Designing a Minibinder for a Rubrerythrin Domain: Problems and Solutions

The target is a rubrerythrin diiron-binding domain-containing protein from Coprothermobacter. Rubrerythrins are iron proteins best known for helping microbes cope with oxidative stress.

Target sequence: MELEKAISAVQYALEMEKEGVRFYGEKADEATTPSVKDLFTGLKRMEENHVDYLSKVLGHLKDENTFLDEMPPEETPFERLKAEESEFNFGEIAALRMAMLLEHDFAQFYKKAAEHTDDDIGKQIYLKLAKWEEEHEAAIRNELDNLMKEHWYDMGFSPLL

The site joins a helical surface to a loop. The helices supply greasy side chains (F90, I93, M100, L144, M148, W152, M155) with charged ones among them (R97, R141, D145, K149). The loop runs from G156 to L161, and F88 sits in another loop nearby.

The binder is a 77-residue minibinder, and this is the first parent sequence.

Starting binder: MLSKKELFEIFKKKALKFFKKKWGLDEEDEKKFDEYFKKIEKPVLNDDEIMEELEDANDGDDEEDSAVLFFKLKSKL

Folding the sequences together gives this model.
């Protein structure tokens, strides 16, 4: 295992996840639609869990010269809050679209890190994190689609299949 | 260089394409869509800020940018 390369990749991942925490914290604070605020608050918490986990992985690499033999925490699927009538919020839609790009980039980073890692444990860690980031992106897509669908219906268009 | 009217028609076509692809539209919905665009055409063409946003949405890589702007215009107009 190329230890210096592994340490650098985990350090980069840690900084990337910290930026995610800041982003979701800001967007949760700005959000007024309850379902959007709840989603960003939950995503912030999940990225905080990734920061805590990756900090342990990094420490183990530095102290023991091996990947931590512990997988990332399991995440509970996001359940969308029951919608209350609210005005269309363009700023929240823009934030959700930015969030999807962010999560896509996180997933791509972890997939690439898994490809460049020969260590079996390290590869499994990265693939599991990539899976969670893909699920984050899917949750954001679902929220965006539901908000747009609700507004579409409110404009007097036919209900969708 | 495209005219304001040509830019507006491109925007309409992109938004319609997104909604057809994403959610499907029946004939009644397309009529409502056309009627809405007829209603907003003059206000949109006369607002330089909206026209700038419309041109930016038209330059986007997918039709979702145009769909999002469509919803934004509903709240402004």
């Amino acid at each position: 295992m190329e230890l210096e390369k592994a340490i650098s990749a985990v350090q980069y991942a840690l900084e990337m996840e910290k930026e995610g925490v800041r982003f979701y914290g800001e967007k949760a604070d700005e959000a007024t639609t309850p379902s959007v605020k709840d989603l960003f608050t939950g995503l912030k918490r999940m990225e905080e869990n990734h920061v805590d986990y990756l900090s342990k992985v990094l420490g183990h690499l530095k102290d023991e010269n091996t990947f931590l033999d512990e997988m990332p925490p399991e995440e509970t699927p996001f359940e969308r809050l029951k919608a209350e009538e609210s005005e269309f919020n363009f700023g929240e839609i823009a934030a959700l679209r930015m969030a999807m790009l962010l999560e896509h980039d996180f997933a791509q980073f972890y997939k690439k890190a898994a490809e460049h890692t020969d260590d079996d444990i390290g590869k499994q860690i990265y693939l599991k994190l990539a899976k969670w980031e893909e699920e984050h992106e899917a949750a954001i897509r679902n929220e965006l689609d539901n908000l747009m669908k609700e507004h579409w219906y409110d404009m007097g268009f036919s209900p969708l299949l | 260089m495209l005219s304001k009217k040509e830019l507006f028609e491109i925007f309409k076509k992109k938004a319609l394409k997104f909604f057809k692809k994403k959610w499907g539209l029946d004939e009644e919905d397309e009529k409502k869509f056309d009627e809405y665009f007829k209603k907003i055409e003059k206000p949109v063409l006369n607002d330089d800020e909206i026209m700038e946003e419309l041109e930016d949405a038209n330059d986007g890589d997918d039709e979702e940018d145009s769909a999002v702007l469509f919803f934004k215009l509903k709240s402004k107009l």

Its helix 1 lays F18, F19 and W23 against M148 and W152, while K22 pairs with D145. D29 and K32 in helix 2 meet the 156-161 loop. Helix 4 brings F71 to the greasy patch and E64 and D65 to the arginines. Every structure and every effect described here is computed by structure prediction, and none has been confirmed by experiment.

Trial 1. Problem: Is predicted binding to the target diminished in the W23Y + D26T + F71L variant? Solution: No, it is essentially undiminished, and the parent sequence stays. In helix 1, W23 packs on M148, K149, W152 and L160; Y23 keeps only K149 and W152 but adds an H-bond to the backbone of K149. In the next loop, D26 has only a marginal contact with S158, and T26 has none that lasts. In helix 4, L71 keeps F71's neighbors F88, M148, H151 and M155 but loses W152. The new polar contact may offset some lost packing, though three mutations together cannot be separated.

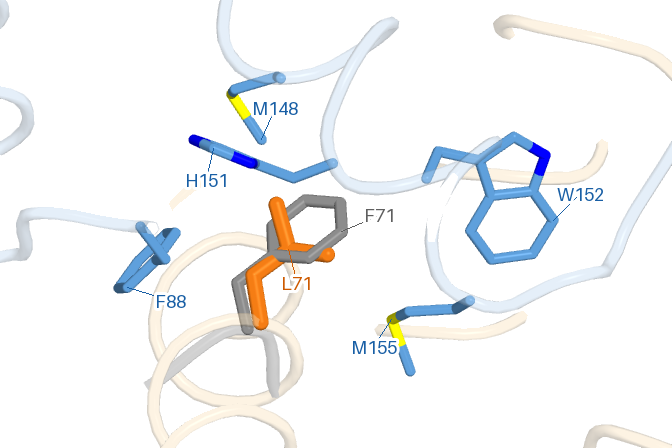
F71L, with the old side chain in gray, the new one in orange and target residues F88, M148, H151, W152 and M155 in blue. Only one of the repeated predictions is pictured each time, with dashes for its possible hydrogen bonds; the text goes by what most predictions agree on, which may be fewer bonds.

Trial 2. Problem: Would ordering F18M give me a better binder than I have now, as far as the model can tell? Solution: No, an equivalent binder is predicted, so the parent sequence stays. F18, in helix 1, packs on the target's M148, and M18 makes no lasting contact. Elsewhere, W23 gains packing on P159 and backbone-to-backbone H-bonds with L160 and L161, while D29 loses its H-bond to S158. These gains plausibly compensate for the lost ring contact.

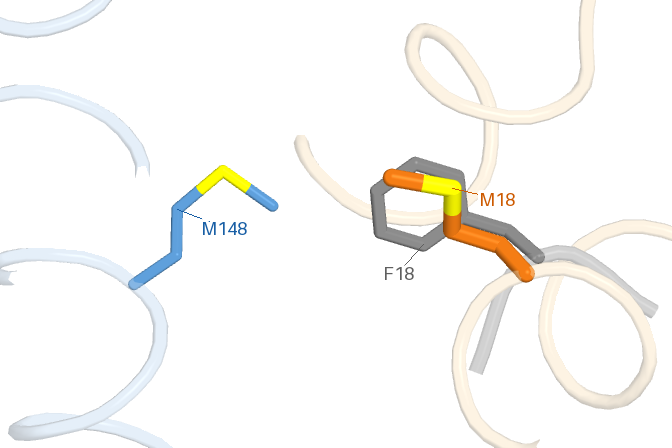
F18M beside target residue M148.

Trial 3. Problem: Tell me what F71L, on its own, does to predicted affinity for the target. Solution: It leaves it about unchanged, and the parent sequence stays. F71 lies in helix 4 against F88, M148, H151, W152 and M155. L71 still packs on F88, M148 and H151 but no longer on W152 or M155. Leucine is smaller yet just as greasy, which may be why the model tolerates it here.

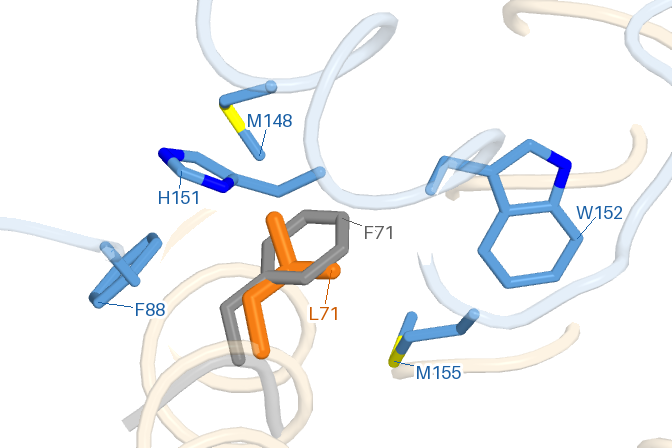
F71L among target residues F88, M148, H151, W152 and M155.

Trial 4. Problem: Say whether F33L + E64K + F71W raises predicted binding. Solution: It doesn't; it lowers it by a wide margin, and the parent sequence stays. In the parent, F33 in helix 2 just brushes F157, E64 in helix 4 forms salt bridges with R97 and R141, and F71 fills the greasy patch. With the mutations, the model finds no reliable placement for the binder, so there are no new contacts to read. Putting a positive K64 where the target shows two arginines is a likely contributor, but the trial cannot isolate it.

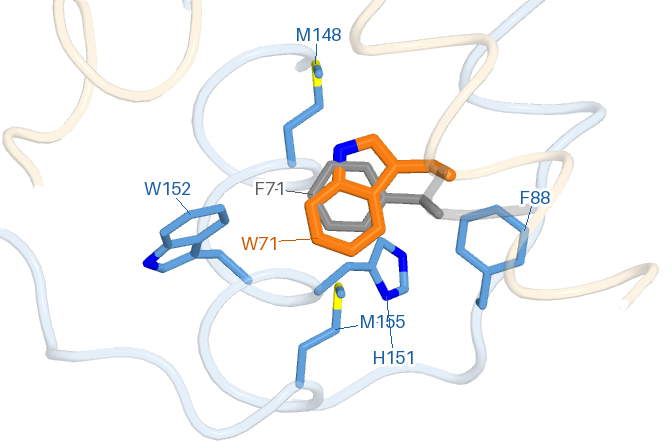
F71W among target residues F88, M148, H151, W152 and M155.

Trial 5. Problem: I'd be much obliged if you could tell me whether K22H improves the predicted affinity of this binder for the target. Solution: No, predicted affinity drops, and the parent sequence stays. K22, in helix 1, packs on the target's D145 and forms a salt bridge with it, despite having R141's like charge nearby. H22 makes no lasting contact with the target. The loss of that charge pair is the probable reason, since histidine is shorter and often neutral.

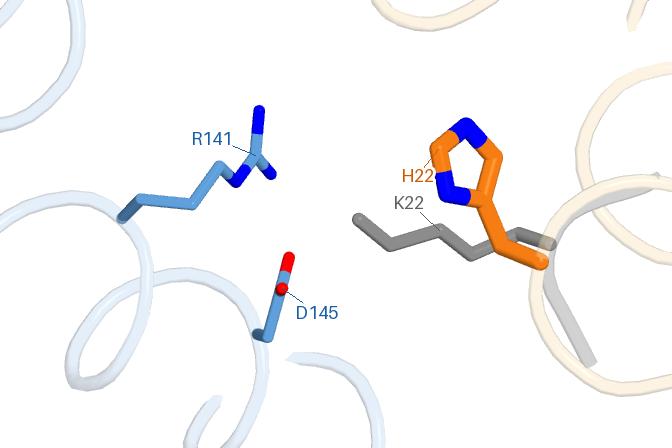
K22H beside target residues R141 and D145.

Trial 6. Problem: Is predicted binding to the target diminished in the D26N variant? Solution: No, it is about the same, and the parent sequence stays. D26 sits in the loop after helix 1 and only grazes S158; N26 has no steady partner. Y36, in helix 2, picks up packing on M155. With so little contact at position 26 to begin with, there is probably little to lose by removing its charge.

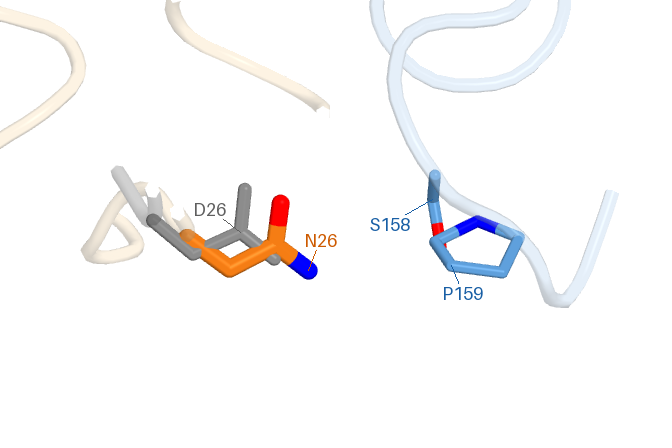
D26N beside target residues S158 and P159.

Trial 7. Problem: Would ordering F19Y + D65N + K72I give me a better binder than I have now, by prediction? Solution: No, a worse binder is predicted, and the parent sequence stays. Y19 in helix 1 still packs on W152. In helix 4, N65 exchanges D65's salt bridge with R97 for an H-bond and also packs on L101, while I72 leaves F90 for I93 and A94. E53 gains a salt bridge with R97, but E64 loses its own, and F18 loses M148. The reshuffled contacts do not show which mutation is to blame.

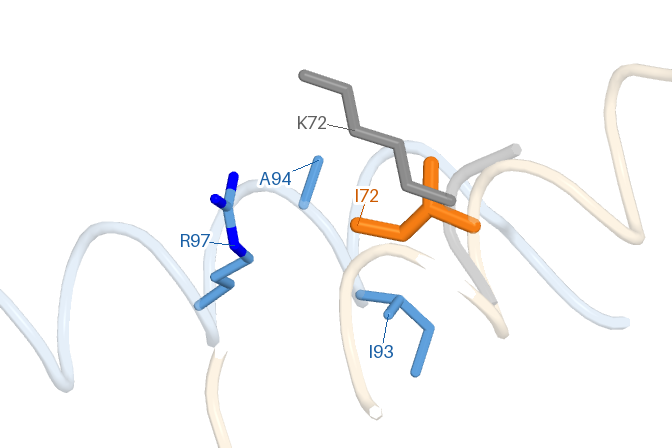
K72I near target residues I93, A94 and R97, with the old binder laid onto the new pose.

Trial 8. Problem: Tell me what K72Y does to predicted affinity for the target. Solution: It raises it, and K72Y is carried into a new parent sequence. Residue 72, in helix 4, packs on the target's F90 both before and after. The difference is probably in the kind of contact: an aromatic ring suits a phenylalanine better than lysine's flexible, charged chain does. Y36 also gains packing on M155, and D62 gains a salt bridge with R97.

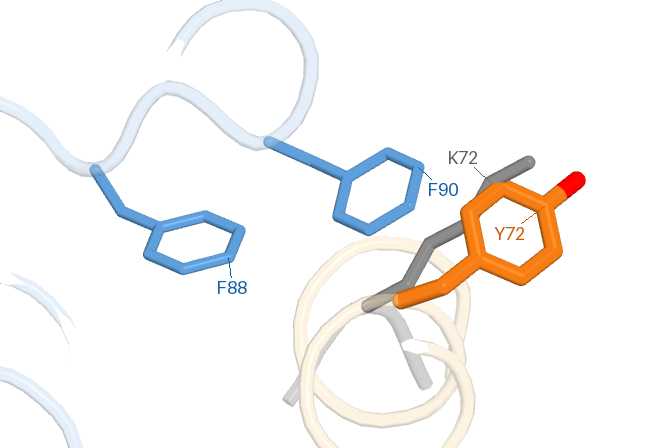
K72Y beside target residues F88 and F90.

Trial 9. Problem: Say whether D26S raises predicted binding. Solution: It does, and D26S joins K72Y in the parent sequence. The side chain itself explains little, since D26 grazes S158 and S26 merely grazes L160. Around it, W23 gains P159 and backbone-to-backbone H-bonds with L160 and L161, while its packing on L160, D29's H-bond to S158 and Y36's packing on M155 disappear. The same W23 gains accompany F18M without a predicted improvement, so the contacts leave the cause open.

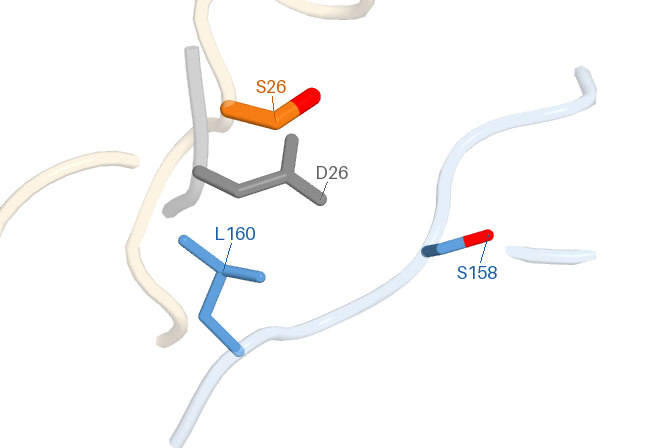
D26S beside target residues S158 and L160.

Trial 10. Problem: I'd be much obliged if you could tell me whether V44A + D65N + K74A improves the predicted affinity of this binder for the target. Solution: Yes, predicted affinity improves, and all three mutations enter the parent sequence. V44, in helix 2, touches nothing on the target, nor does A44. In helix 4, N65 replaces a salt bridge to R97 with an H-bond, and A74 only skims M155, where K74 packed. Y36 now packs on M155 and F157 and H-bonds to the backbone of M155. Trimming K74 may make room for this, but the three mutations cannot be credited separately.

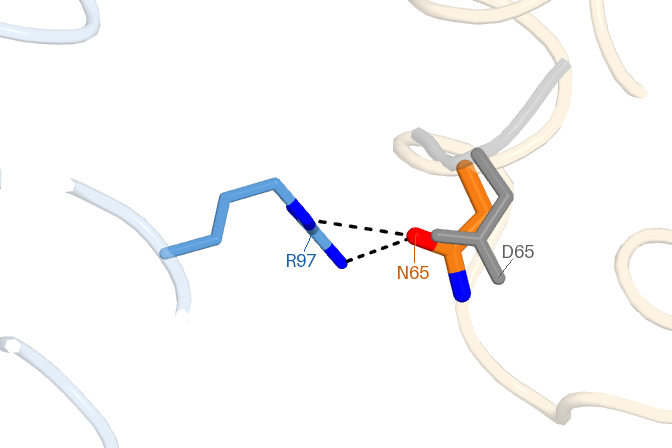
D65N beside target residue R97.

Trial 11. Problem: Is predicted binding to the target diminished in the F18Y + D62S + Y72F variant? Solution: No, it is about the same, and the parent sequence stays. Y18 in helix 1 packs on M148 as F18 does, and F72 in helix 4 packs on F90 as Y72 does. S62, also in helix 4, gives up D62's salt bridge with R97, and E64 loses its packing on R97. Both aromatic swaps keep a ring in place, which plausibly keeps the change small.

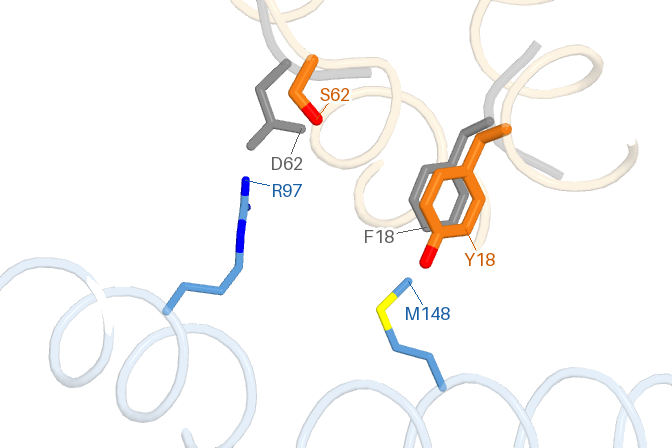
F18Y and D62S beside target residues R97 and M148.

Trial 12. Problem: Would ordering F33I + E64K + Y72H give me a better binder than I have now, according to the model? Solution: No, a far worse binder is predicted, and the parent sequence stays. I33 in helix 2 keeps F157 and adds W152, and H72 in helix 4 packs on F88 and F90. The sharpest change is at 64: E64's salt bridges with R97 and R141 vanish, and K64 pairs with D145 while crowding R141 with like charge. That reversal is a reasonable suspect, though it is not isolated. W23 also loses P159 and its backbone H-bond with L160.

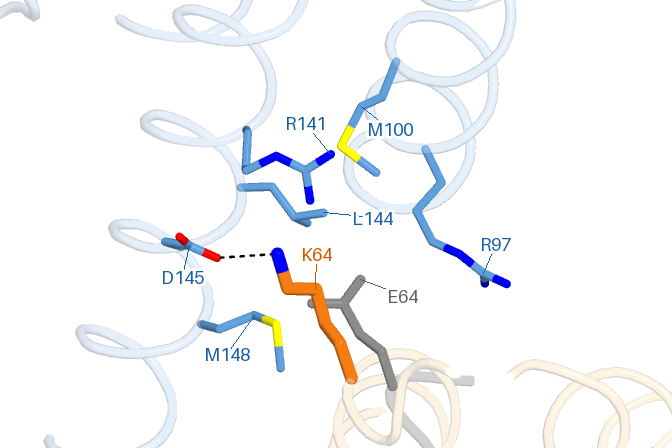
E64K near target residues R97, M100, R141, L144, D145 and M148.

Trial 13. Problem: Tell me what F33Y + Y36E + F71M does to predicted affinity for the target. Solution: It lowers it drastically, and the parent sequence stays. In helix 2, Y33 moves from F157 to W152, adding an H-bond there, while E36 merely grazes G156 where Y36 packed on M155 and F157. In helix 4, M71 keeps every partner of F71 except W152. W23 loses P159 and both backbone H-bonds. A charged E36 suits greasy M155 and F157 poorly, which may contribute, but the mutations came together.

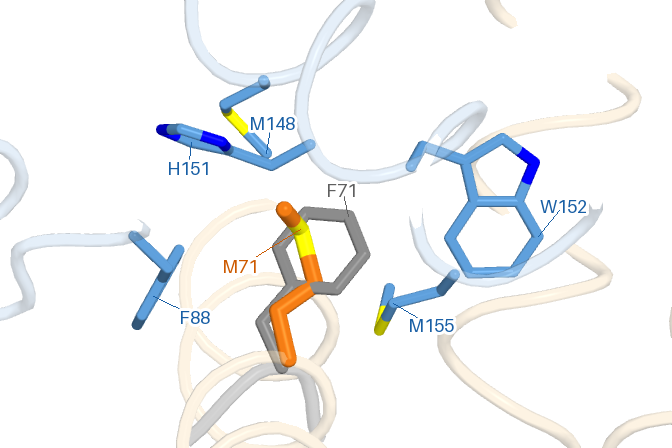
F71M among target residues F88, M148, H151, W152 and M155.

Trial 14. Problem: Say whether W23I + Y36I + Y72V raises predicted binding. Solution: It doesn't; it lowers it severely, and the parent sequence stays. The parent's W23 in helix 1 packs on M148, K149, W152 and P159, Y36 in helix 2 on M155 and F157, and Y72 in helix 4 on F90. Once mutated, the binder has no dependable predicted position on the target. Three aromatic rings go at once, a likely cause as a group, with no way to rank them.

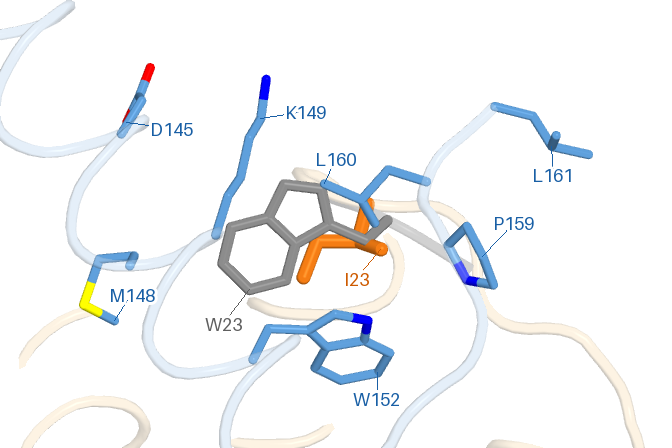
W23I near target residues D145, M148, K149, W152, P159, L160 and L161.

Trial 15. Problem: I'd be much obliged if you could tell me whether K22L improves the predicted affinity of this binder for the target. Solution: No, predicted affinity drops, and the parent sequence stays. K22 holds its salt bridge with D145 from helix 1; L22 leaves it and only skims L161. Leucine cannot pair with a negative charge, which probably explains the loss, as with K22H. E64 and V68 also lose packing on M148, while F33 gains W152.

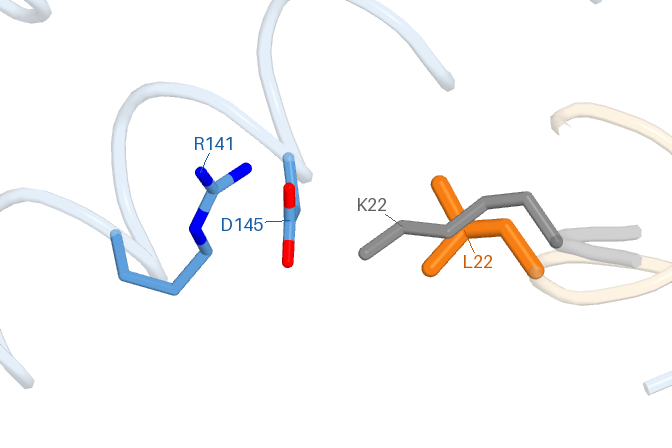
K22L beside target residues R141 and D145.

Trial 16. Problem: Is predicted binding to the target diminished in the L25M + D62Q + S66A variant? Solution: No; it is enhanced, and all three mutations enter the parent sequence. M25, in the loop after helix 1, packs on W152 just as L25 does. In helix 4, Q62 gives up D62's salt bridge with R97, and position 66 touches no target residue before or after. V68 gains packing on R97, while E64 loses M148. These contacts do not clearly account for the gain, and no single mutation can claim it.

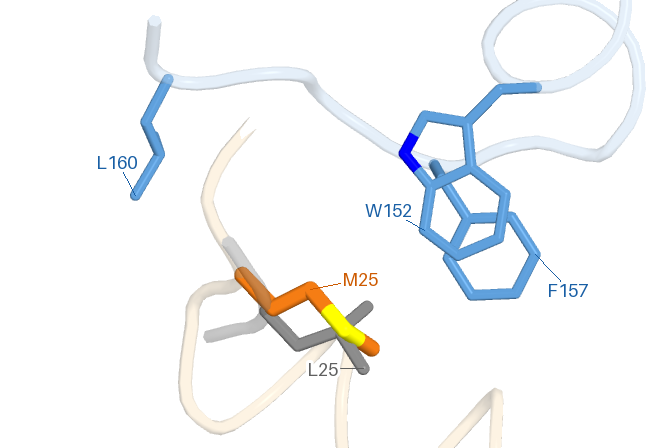
L25M near target residues W152, F157 and L160.

Trial 17. Problem: Would ordering G24A give me a better binder than I have now, if the prediction holds? Solution: No, a worse binder is predicted, and the parent sequence stays. G24, in the loop after helix 1, lies at the edge of L160 and L161; A24 only grazes L160. W23 loses its backbone H-bond with L161, and E64 and V68 lose packing on R97. Even one added methyl group may be too much in this tight spot.

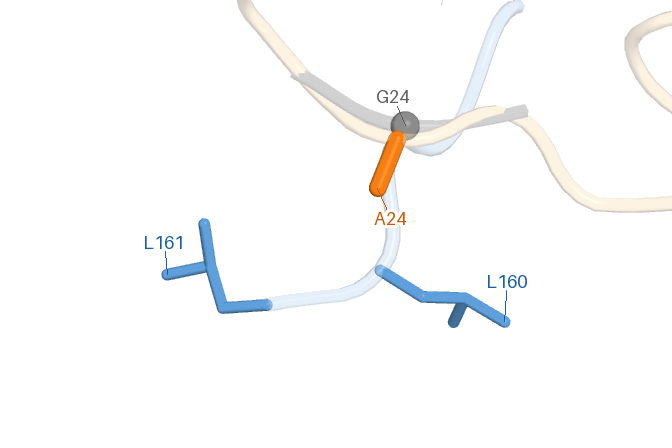
G24A beside target residues L160 and L161.

The overall best is the parent sequence left by trial 16, carrying K72Y, D26S, V44A, D65N, K74A, L25M, D62Q and S66A. Its predicted binding is far better than that of the starting binder.

Final binder: MLSKKELFEIFKKKALKFFKKKWGMSEEDEKKFDEYFKKIEKPALNDDEIMEELEDANDGDQEENAAVLFFYLASKL

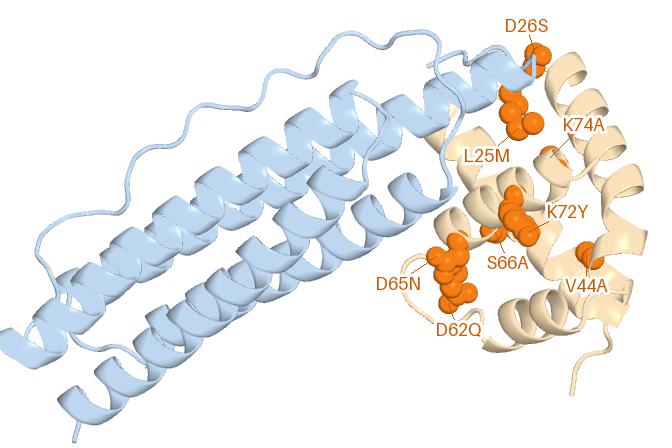
The whole final complex, with the target in pale blue, the binder in pale orange and the side chains that differ from the start as orange spheres.

What does this target want from a binder? The predictions favor a greasy, largely aromatic face. W23 and F71 cover M148 and W152, Y36 reaches M155 and F157, and residue 72 meets F90. At 72 a ring is favored over lysine, and tyrosine and phenylalanine look interchangeable, though the latter was tried only in company. Position 71 tolerates leucine, and position 18 accepts methionine.

Charge should answer charge. K22 opposite D145 has the clearest support, since both replacements tried alone are predicted to weaken binding. E64 opposite R97 and R141 looks valuable, and E64K appears only in variants that fare far worse, always with other mutations. Near R97, a full negative charge at 65 or 62 seems dispensable: N65 and Q62 both sit in the final design, though each arrived in a group.

In the loop after helix 1, the predictions favor keeping G24 and placing a small, uncharged serine at 26, for reasons the contacts leave unclear. What to avoid, on this evidence, is breaking the K22 pair, adding bulk at 24, and, more tentatively, placing positive charge at 64 or stripping several aromatic residues at once.